User: The target is a putative pterin-4-alpha-carbinolamine dehydratase from Micrococcales: MTAFTGQELTDTLNDKGLTDWKPQGDAIGTRLLTGDFATGLDLVNKIGAAAEEAGHHPDITLTFPHVDIQLTSHDTGAVTERDLDLAGTISKLAASAGVKADPNAD

The starting binder is an antibody Fv, numbered sequentially along each chain: VH: EVQLVESGGGLVQPGGSLRLSCAASGFTINSKKMHWVRQAPGKGLEWVASIIARLDMDSYADSVKGRFTISADTSKNTAYLQMNSLRAEDTAVYYCARLPPPIHDPGYRRPPENYWGQGTLVTVSS VL: DIQMTQSPSSLSASVGDRVTITCRASQSIEDDLAWYQQKPGKAPKLLIYSASSLYSGVPSRFSGSRSGTDFTLTISSLQPEDFATYYCQQYYSLRTFGQGTKVEIK

With H: and L: marking heavy- and light-chain residues, and target residues unprefixed, where is the site?

Advisor: It spans a helical stretch from Lys46 to Ala54, the following loop at Gly55, His56 and His57, and nearby Asp75, Arg82, Thr89 and Leu93. All structures and changes in binding described here are computed, not measured.

User: What do H:P101K and H:P106L do together in CDR-H3?

Advisor: Predicted affinity is lower. H:Lys101 packs against Glu52 and Glu53, which the proline only grazes, and hydrogen-bonds to the Glu52 backbone. However, H:Arg110 loses its bond to that backbone, and H:Leu106 gives up the proline's contact with Asp75. Removing the prolines may also loosen the loop.

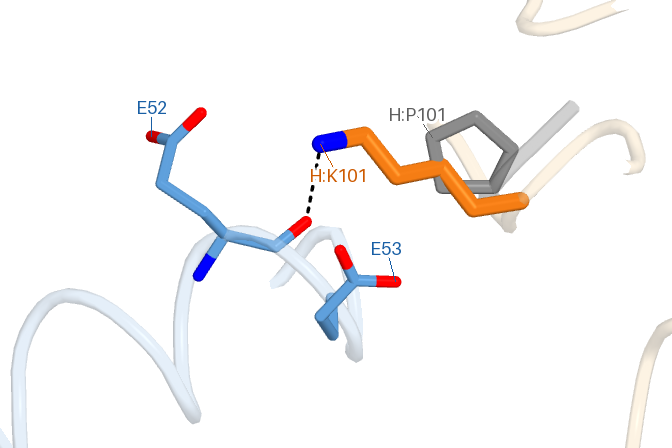
H:P101K beside Glu52 and Glu53, with the old side chain gray, the new one orange and target residues blue. These views use one predicted model apiece and draw its polar contacts as dashes; the description keeps to bonds found in a majority of the models.

User: And H:N114H, further along that loop?

Advisor: Predicted affinity is essentially unchanged, so the parent sequence stays. Neither asparagine nor histidine makes steady contact with the target, though H:Pro101 settles against Glu53.

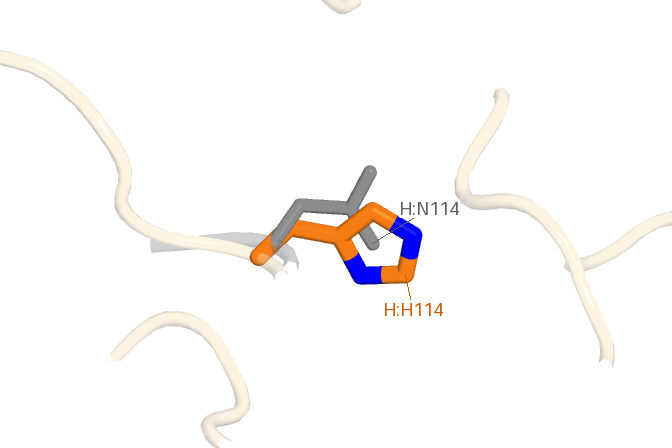
H:N114H, with no target residue near enough to draw.

User: What about H:I52F in CDR-H2?

Advisor: This design is a poorer predicted binder. The ring keeps isoleucine's contact with Glu53 and adds Ala49. Nearby H:Arg54 shifts toward Ala49, losing its salt bridge to Asp42 and its packing against Lys46, which may outweigh the gain.

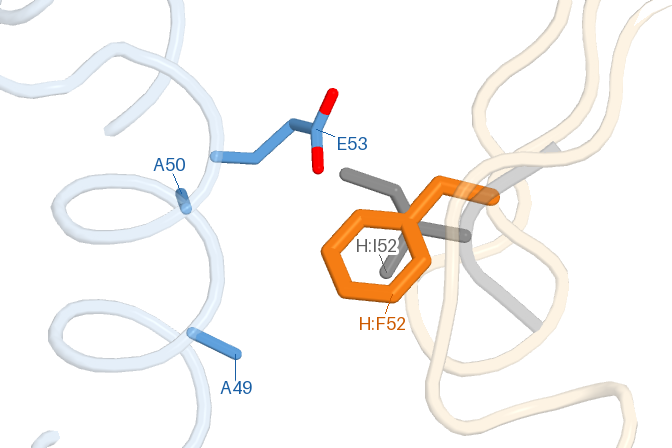
H:I52F with Ala49, Ala50 and Glu53.

User: How does H:R110E in CDR-H3 fare?

Advisor: It is predicted to be severely damaging. The arginine lies against Glu52, forming a salt bridge and a hydrogen bond to its backbone. Glutamate forfeits all this and brings a negative charge close to Glu52, probably turning attraction into repulsion.

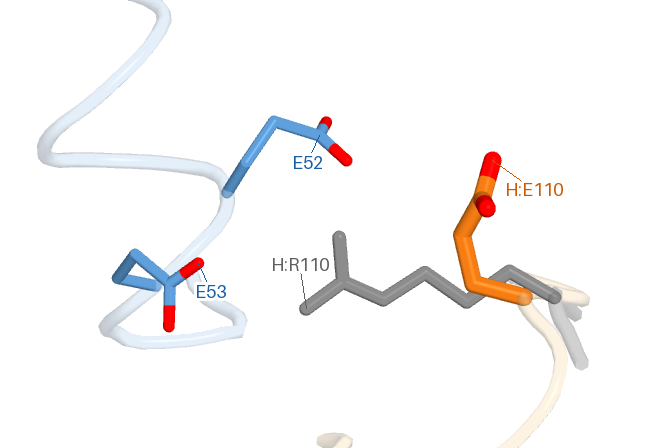
H:R110E with Glu52 and Glu53.

User: Suppose H:I52F is combined with H:R54L?

Advisor: The pair comes out ahead in the prediction and becomes the parent sequence. H:Phe52 now rests on Ala50 and Glu53. H:Leu54 gives up the Asp42 salt bridge but packs against Lys46 and Leu93, while H:Leu55 moves from Lys46, Ala49 and Ala50 toward Thr89.

Since H:I52F alone falls behind, leucine makes the difference in this setting, plausibly because it suits Leu93 and the hydrocarbon stem of Lys46. Its effect without the phenylalanine is unknown.

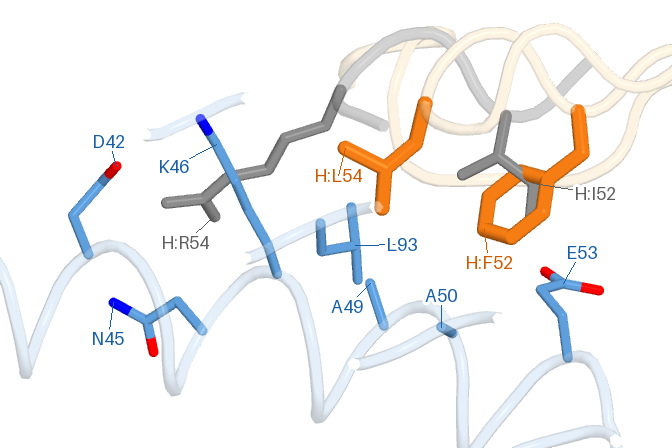
H:R54L and H:I52F with Asp42, Lys46, Ala50, Glu53 and Leu93.

User: What happens with H:S31V and H:K33D in CDR-H1, plus H:Y108R and H:R110N in CDR-H3?

Advisor: Predicted affinity is far lower. The complex cannot be modelled reliably, so the new contacts are unknown. In the parent sequence, H:Lys33 lies against Glu53, and H:Tyr108 and H:Arg110 both engage Glu52. Removing positive charge and adding aspartate near these glutamates is a plausible cause, but no single replacement can be blamed.

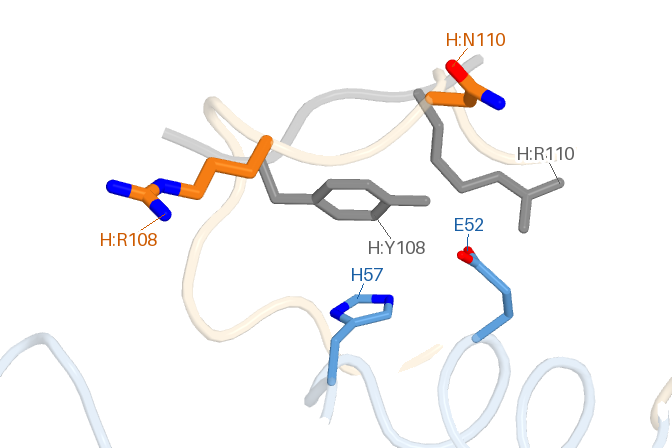
H:Y108R and H:R110N laid onto the parent sequence's pose, with Glu52 and His57.

User: And H:S31Y by itself?

Advisor: It is computed to be favorable and joins the parent sequence. Serine only brushes Ala49 and Glu53, whereas tyrosine packs against Lys46 and Ala49. The ring probably covers helix surface that serine is too short to reach.

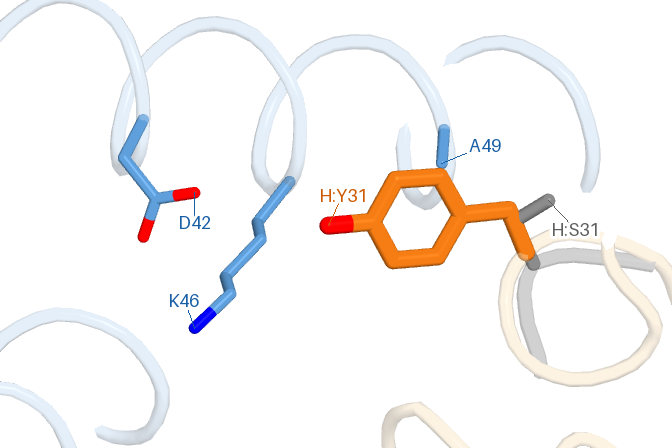
H:S31Y with Asp42, Lys46 and Ala49.

User: How about H:K32R with H:Y108F?

Advisor: This design comes out far behind in the prediction. H:Arg32, like the lysine, hardly reaches Glu53, and H:Lys33 stops packing against that residue. H:Phe108 keeps the His57 contact but loses both the hydrogen bond and the packing with Glu52. The missing hydroxyl is a likely contributor, though it is not isolated here.

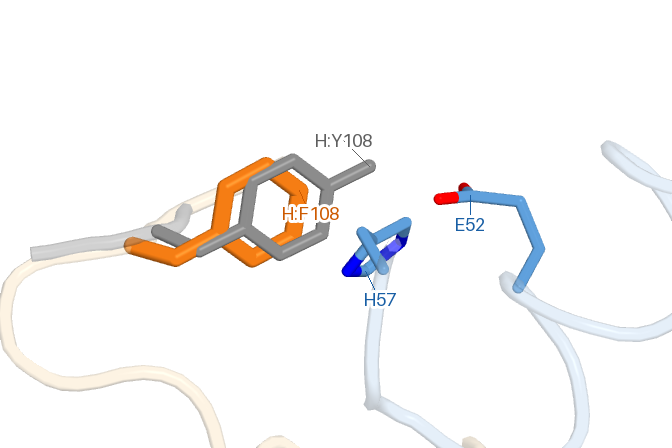
H:Y108F with Glu52 and His57.

User: What comes of H:F52Y with H:R110P?

Advisor: The result is a much poorer predicted binder. Proline cannot keep the Glu52 salt bridge, and H:Tyr52 retains Glu53 but leaves Ala50. H:Leu55 returns to Lys46, Ala49 and Ala50, while H:Tyr31 loses its packing and H:Lys33 its backbone hydrogen bond to Glu53. Given H:R110E, losing the arginine is a reasonable suspect, although the tyrosine may contribute.

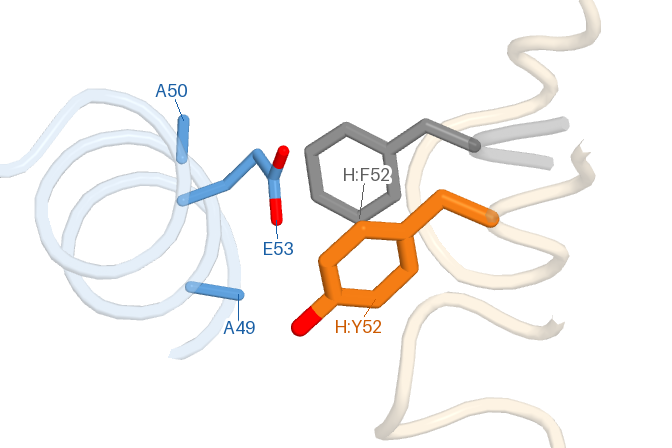
H:F52Y with Ala49, Ala50 and Glu53.

User: And H:P102V together with H:Y108E?

Advisor: They are computed to be strongly unfavorable. H:Glu108 loses tyrosine's contacts with Glu52 and His57 and puts like charge beside Glu52, while H:Glu113 ends up near Glu53. H:Val102, much like proline, only skims the end of the helix. Repulsion probably contributes, and new hydrogen bonds from H:Asp105 and H:Arg110 to the target backbone do not compensate.

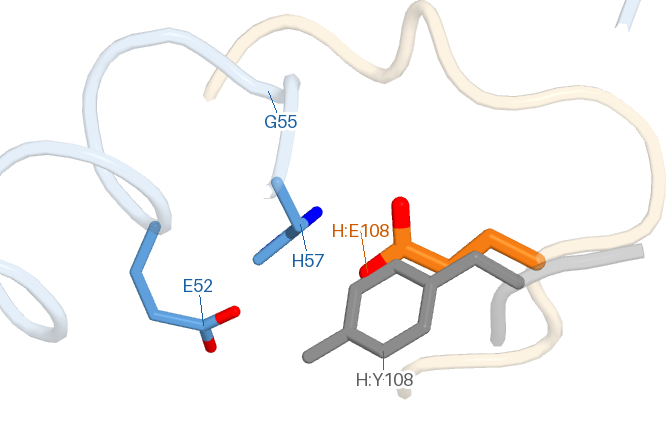
H:Y108E with Glu52, Gly55 and His57.

User: What do H:L55F and H:P102L do?

Advisor: Predicted affinity drops sharply. H:Phe55 keeps Thr89 and Leu93 and adds Ala50, but lacks leucine's backbone hydrogen bond to Lys92. H:Leu102 gains packing against Ala54, while H:Tyr31 loses Lys46. The bulkier side chains may disturb the fit of either loop.

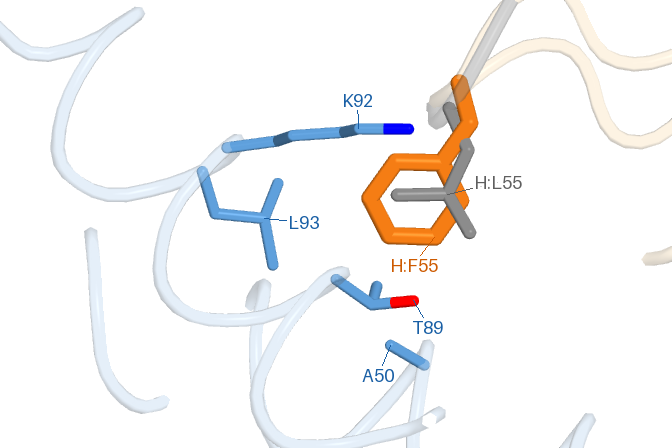
H:L55F with Ala50, Thr89, Lys92 and Leu93.

User: What about H:P102I alone?

Advisor: It is predicted to be highly damaging. Isoleucine, like proline, makes only glancing contact, and H:His104 and H:Asp105 even gain contacts with Gly55, so the contacts do not explain the result. Proline restricts the backbone and may hold CDR-H3 in shape, which would also fit the designs with valine and leucine here.

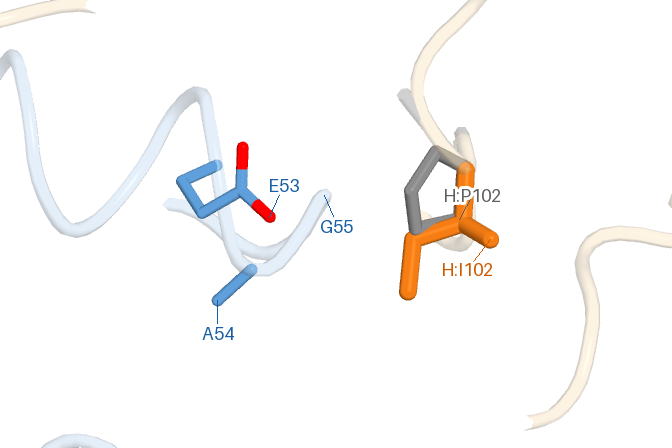
H:P102I with Glu53, Ala54 and Gly55.

User: How does H:H104Q in the same loop turn out?

Advisor: It falls well behind in the prediction. Glutamine keeps the backbone pairing with Gly55 and still packs against Arg82, but now hydrogen-bonds to Arg82 through its backbone instead of its side chain. The salt bridge from L:Glu30 in CDR-L1 to Arg82 disappears, as does H:Lys33's packing on Glu53. The histidine ring may position Arg82 for the light chain.

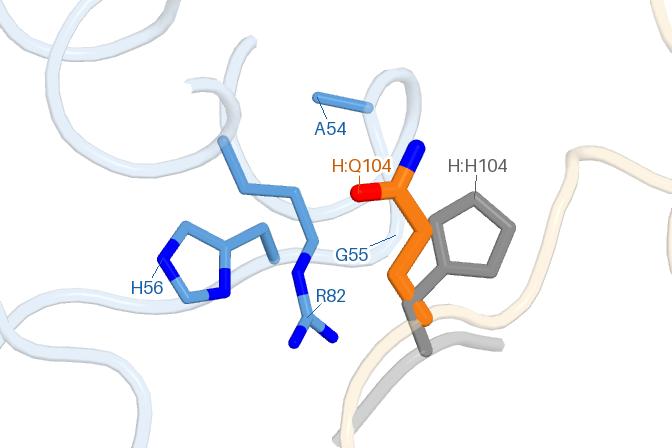
H:H104Q with Ala54, Gly55, His56 and Arg82.

User: What of H:N30Y, H:P111E, H:N114H and L:Y92L together?

Advisor: Predicted affinity is higher, and all of them enter the parent sequence. The contacts offer little explanation. H:Tyr30 just reaches Lys46, while H:Glu111, H:His114 and L:Leu92 make no steady contact, and L:Tyr92's faint touch on Arg82 is gone. Packing is also lost between H:Tyr31 and Lys46, H:Lys33 and Glu53, and H:Tyr108 and Glu52. H:N114H alone makes no difference in its earlier setting, and the others are not separated.

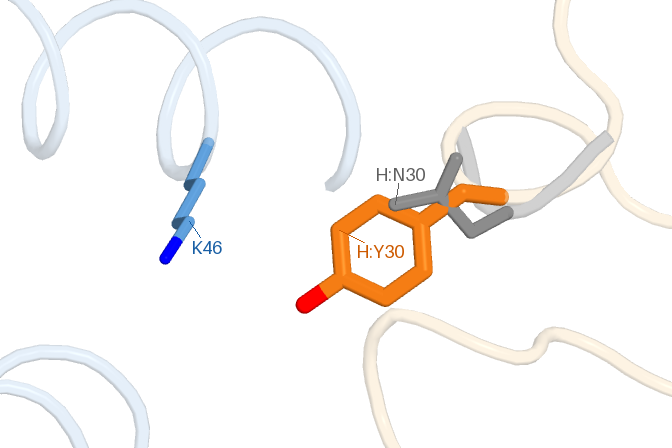
H:N30Y with Lys46.

User: And H:Y31V, H:K33N, H:H104K and L:E30N?

Advisor: This combination is computed to be very unfavorable. H:Val31 keeps the Ala49 contact, H:Asn33 adds a hydrogen bond to Glu53, and H:Arg98 gains a salt bridge there. At Arg82, however, H:Lys104 loses histidine's side-chain hydrogen bond and packing, and L:Asn30 loses the salt bridge. The resemblance to H:H104Q suggests that the damage centers on Arg82, now near another positive charge.

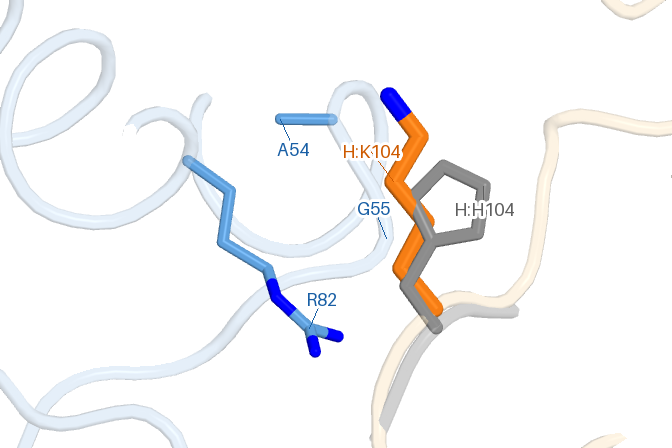
H:H104K with Ala54, Gly55 and Arg82.

User: What does H:L55Y do in CDR-H2?

Advisor: It gives a poorer predicted binder. Tyrosine keeps Thr89, Leu93 and the backbone hydrogen bond to Lys92, and adds packing against Lys92. Other binder residues gain contacts too, so the contacts do not account for the decline. Considering the phenylalanine design as well, this spot may suit leucine's shape better than a flat ring.

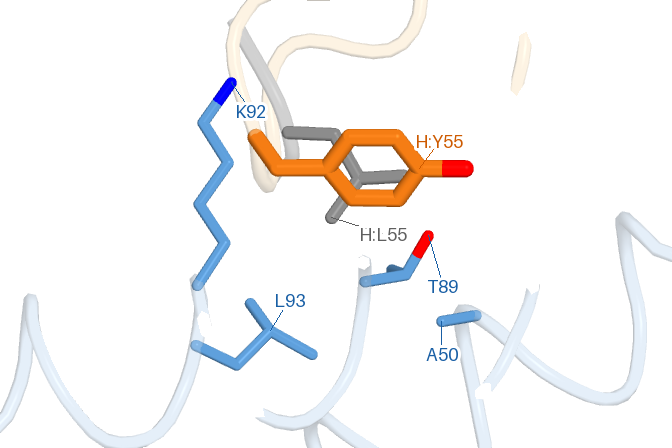
H:L55Y with Ala50, Thr89, Lys92 and Leu93.

User: How do H:Y108R and L:E30D fare?

Advisor: They come out behind in the prediction. L:Asp30 preserves the Arg82 salt bridge, but H:Arg108 makes no steady contact, giving up tyrosine's hydrogen bond to Glu52 and its packing on His57. H:Pro106 also leaves Asp75. Losing the tyrosine seems the likelier cause, and a positive charge near Glu52 does not guarantee a salt bridge.

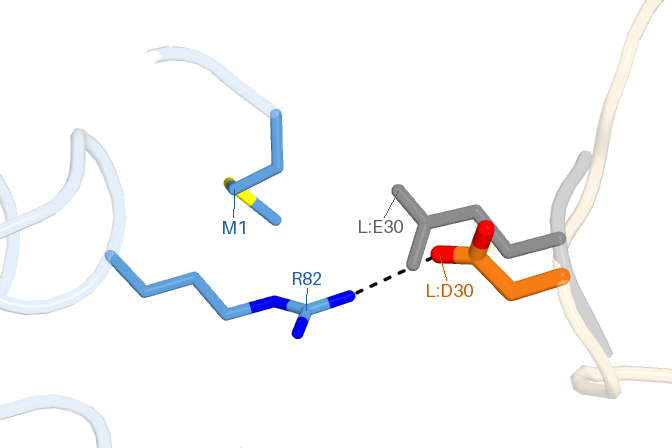
L:E30D with Met1 and Arg82.

User: Which design is best overall, and what does this target want?

Advisor: The best carries H:N30Y, H:S31Y, H:I52F, H:R54L, H:P111E, H:N114H and L:Y92L. It is a much better predicted binder than the start, with a confidently modelled interface: VH: EVQLVESGGGLVQPGGSLRLSCAASGFTIYYKKMHWVRQAPGKGLEWVASIFALLDMDSYADSVKGRFTISADTSKNTAYLQMNSLRAEDTAVYYCARLPPPIHDPGYRREPEHYWGQGTLVTVSS VL: DIQMTQSPSSLSASVGDRVTITCRASQSIEDDLAWYQQKPGKAPKLLIYSASSLYSGVPSRFSGSRSGTDFTLTISSLQPEDFATYYCQQYLSLRTFGQGTKVEIK

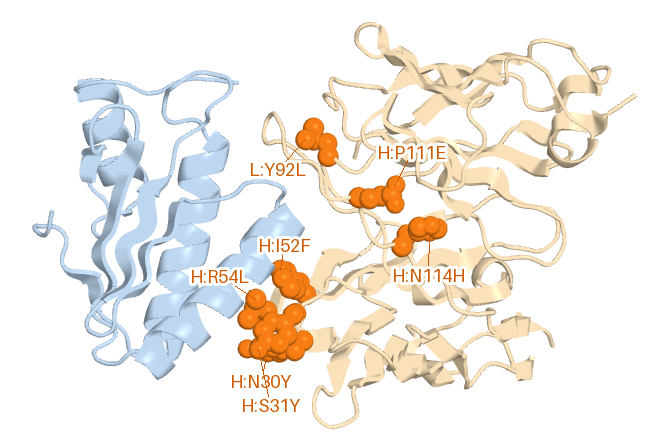
The whole final complex, with the target pale blue, the binder pale orange and side chains that differ from the start as orange spheres.

On the helical patch of Lys46, Ala49, Ala50, Thr89 and Leu93, the predictions favor nonpolar packing from H:Tyr31, H:Leu55 and H:Phe52 paired with H:Leu54. At Glu52 they favor the positive charge of H:Arg110 and the hydrogen bond of H:Tyr108, whose ring also rests on His57. At Arg82 they favor H:His104 alongside the acidic L:Glu30.

H:Pro102 appears to be needed for loop shape. The bonds from H:Asp105 to His56 and His57, and from the H:Lys33 backbone to Glu53, are present in both the starting and final designs, though neither position is tested alone.

The predictions argue against acidic side chains facing Glu52, aromatic rings at H:55, phenylalanine at H:52 while H:Arg54 remains, and replacing H:Pro102 or H:His104, even when the replacement brings extra contacts.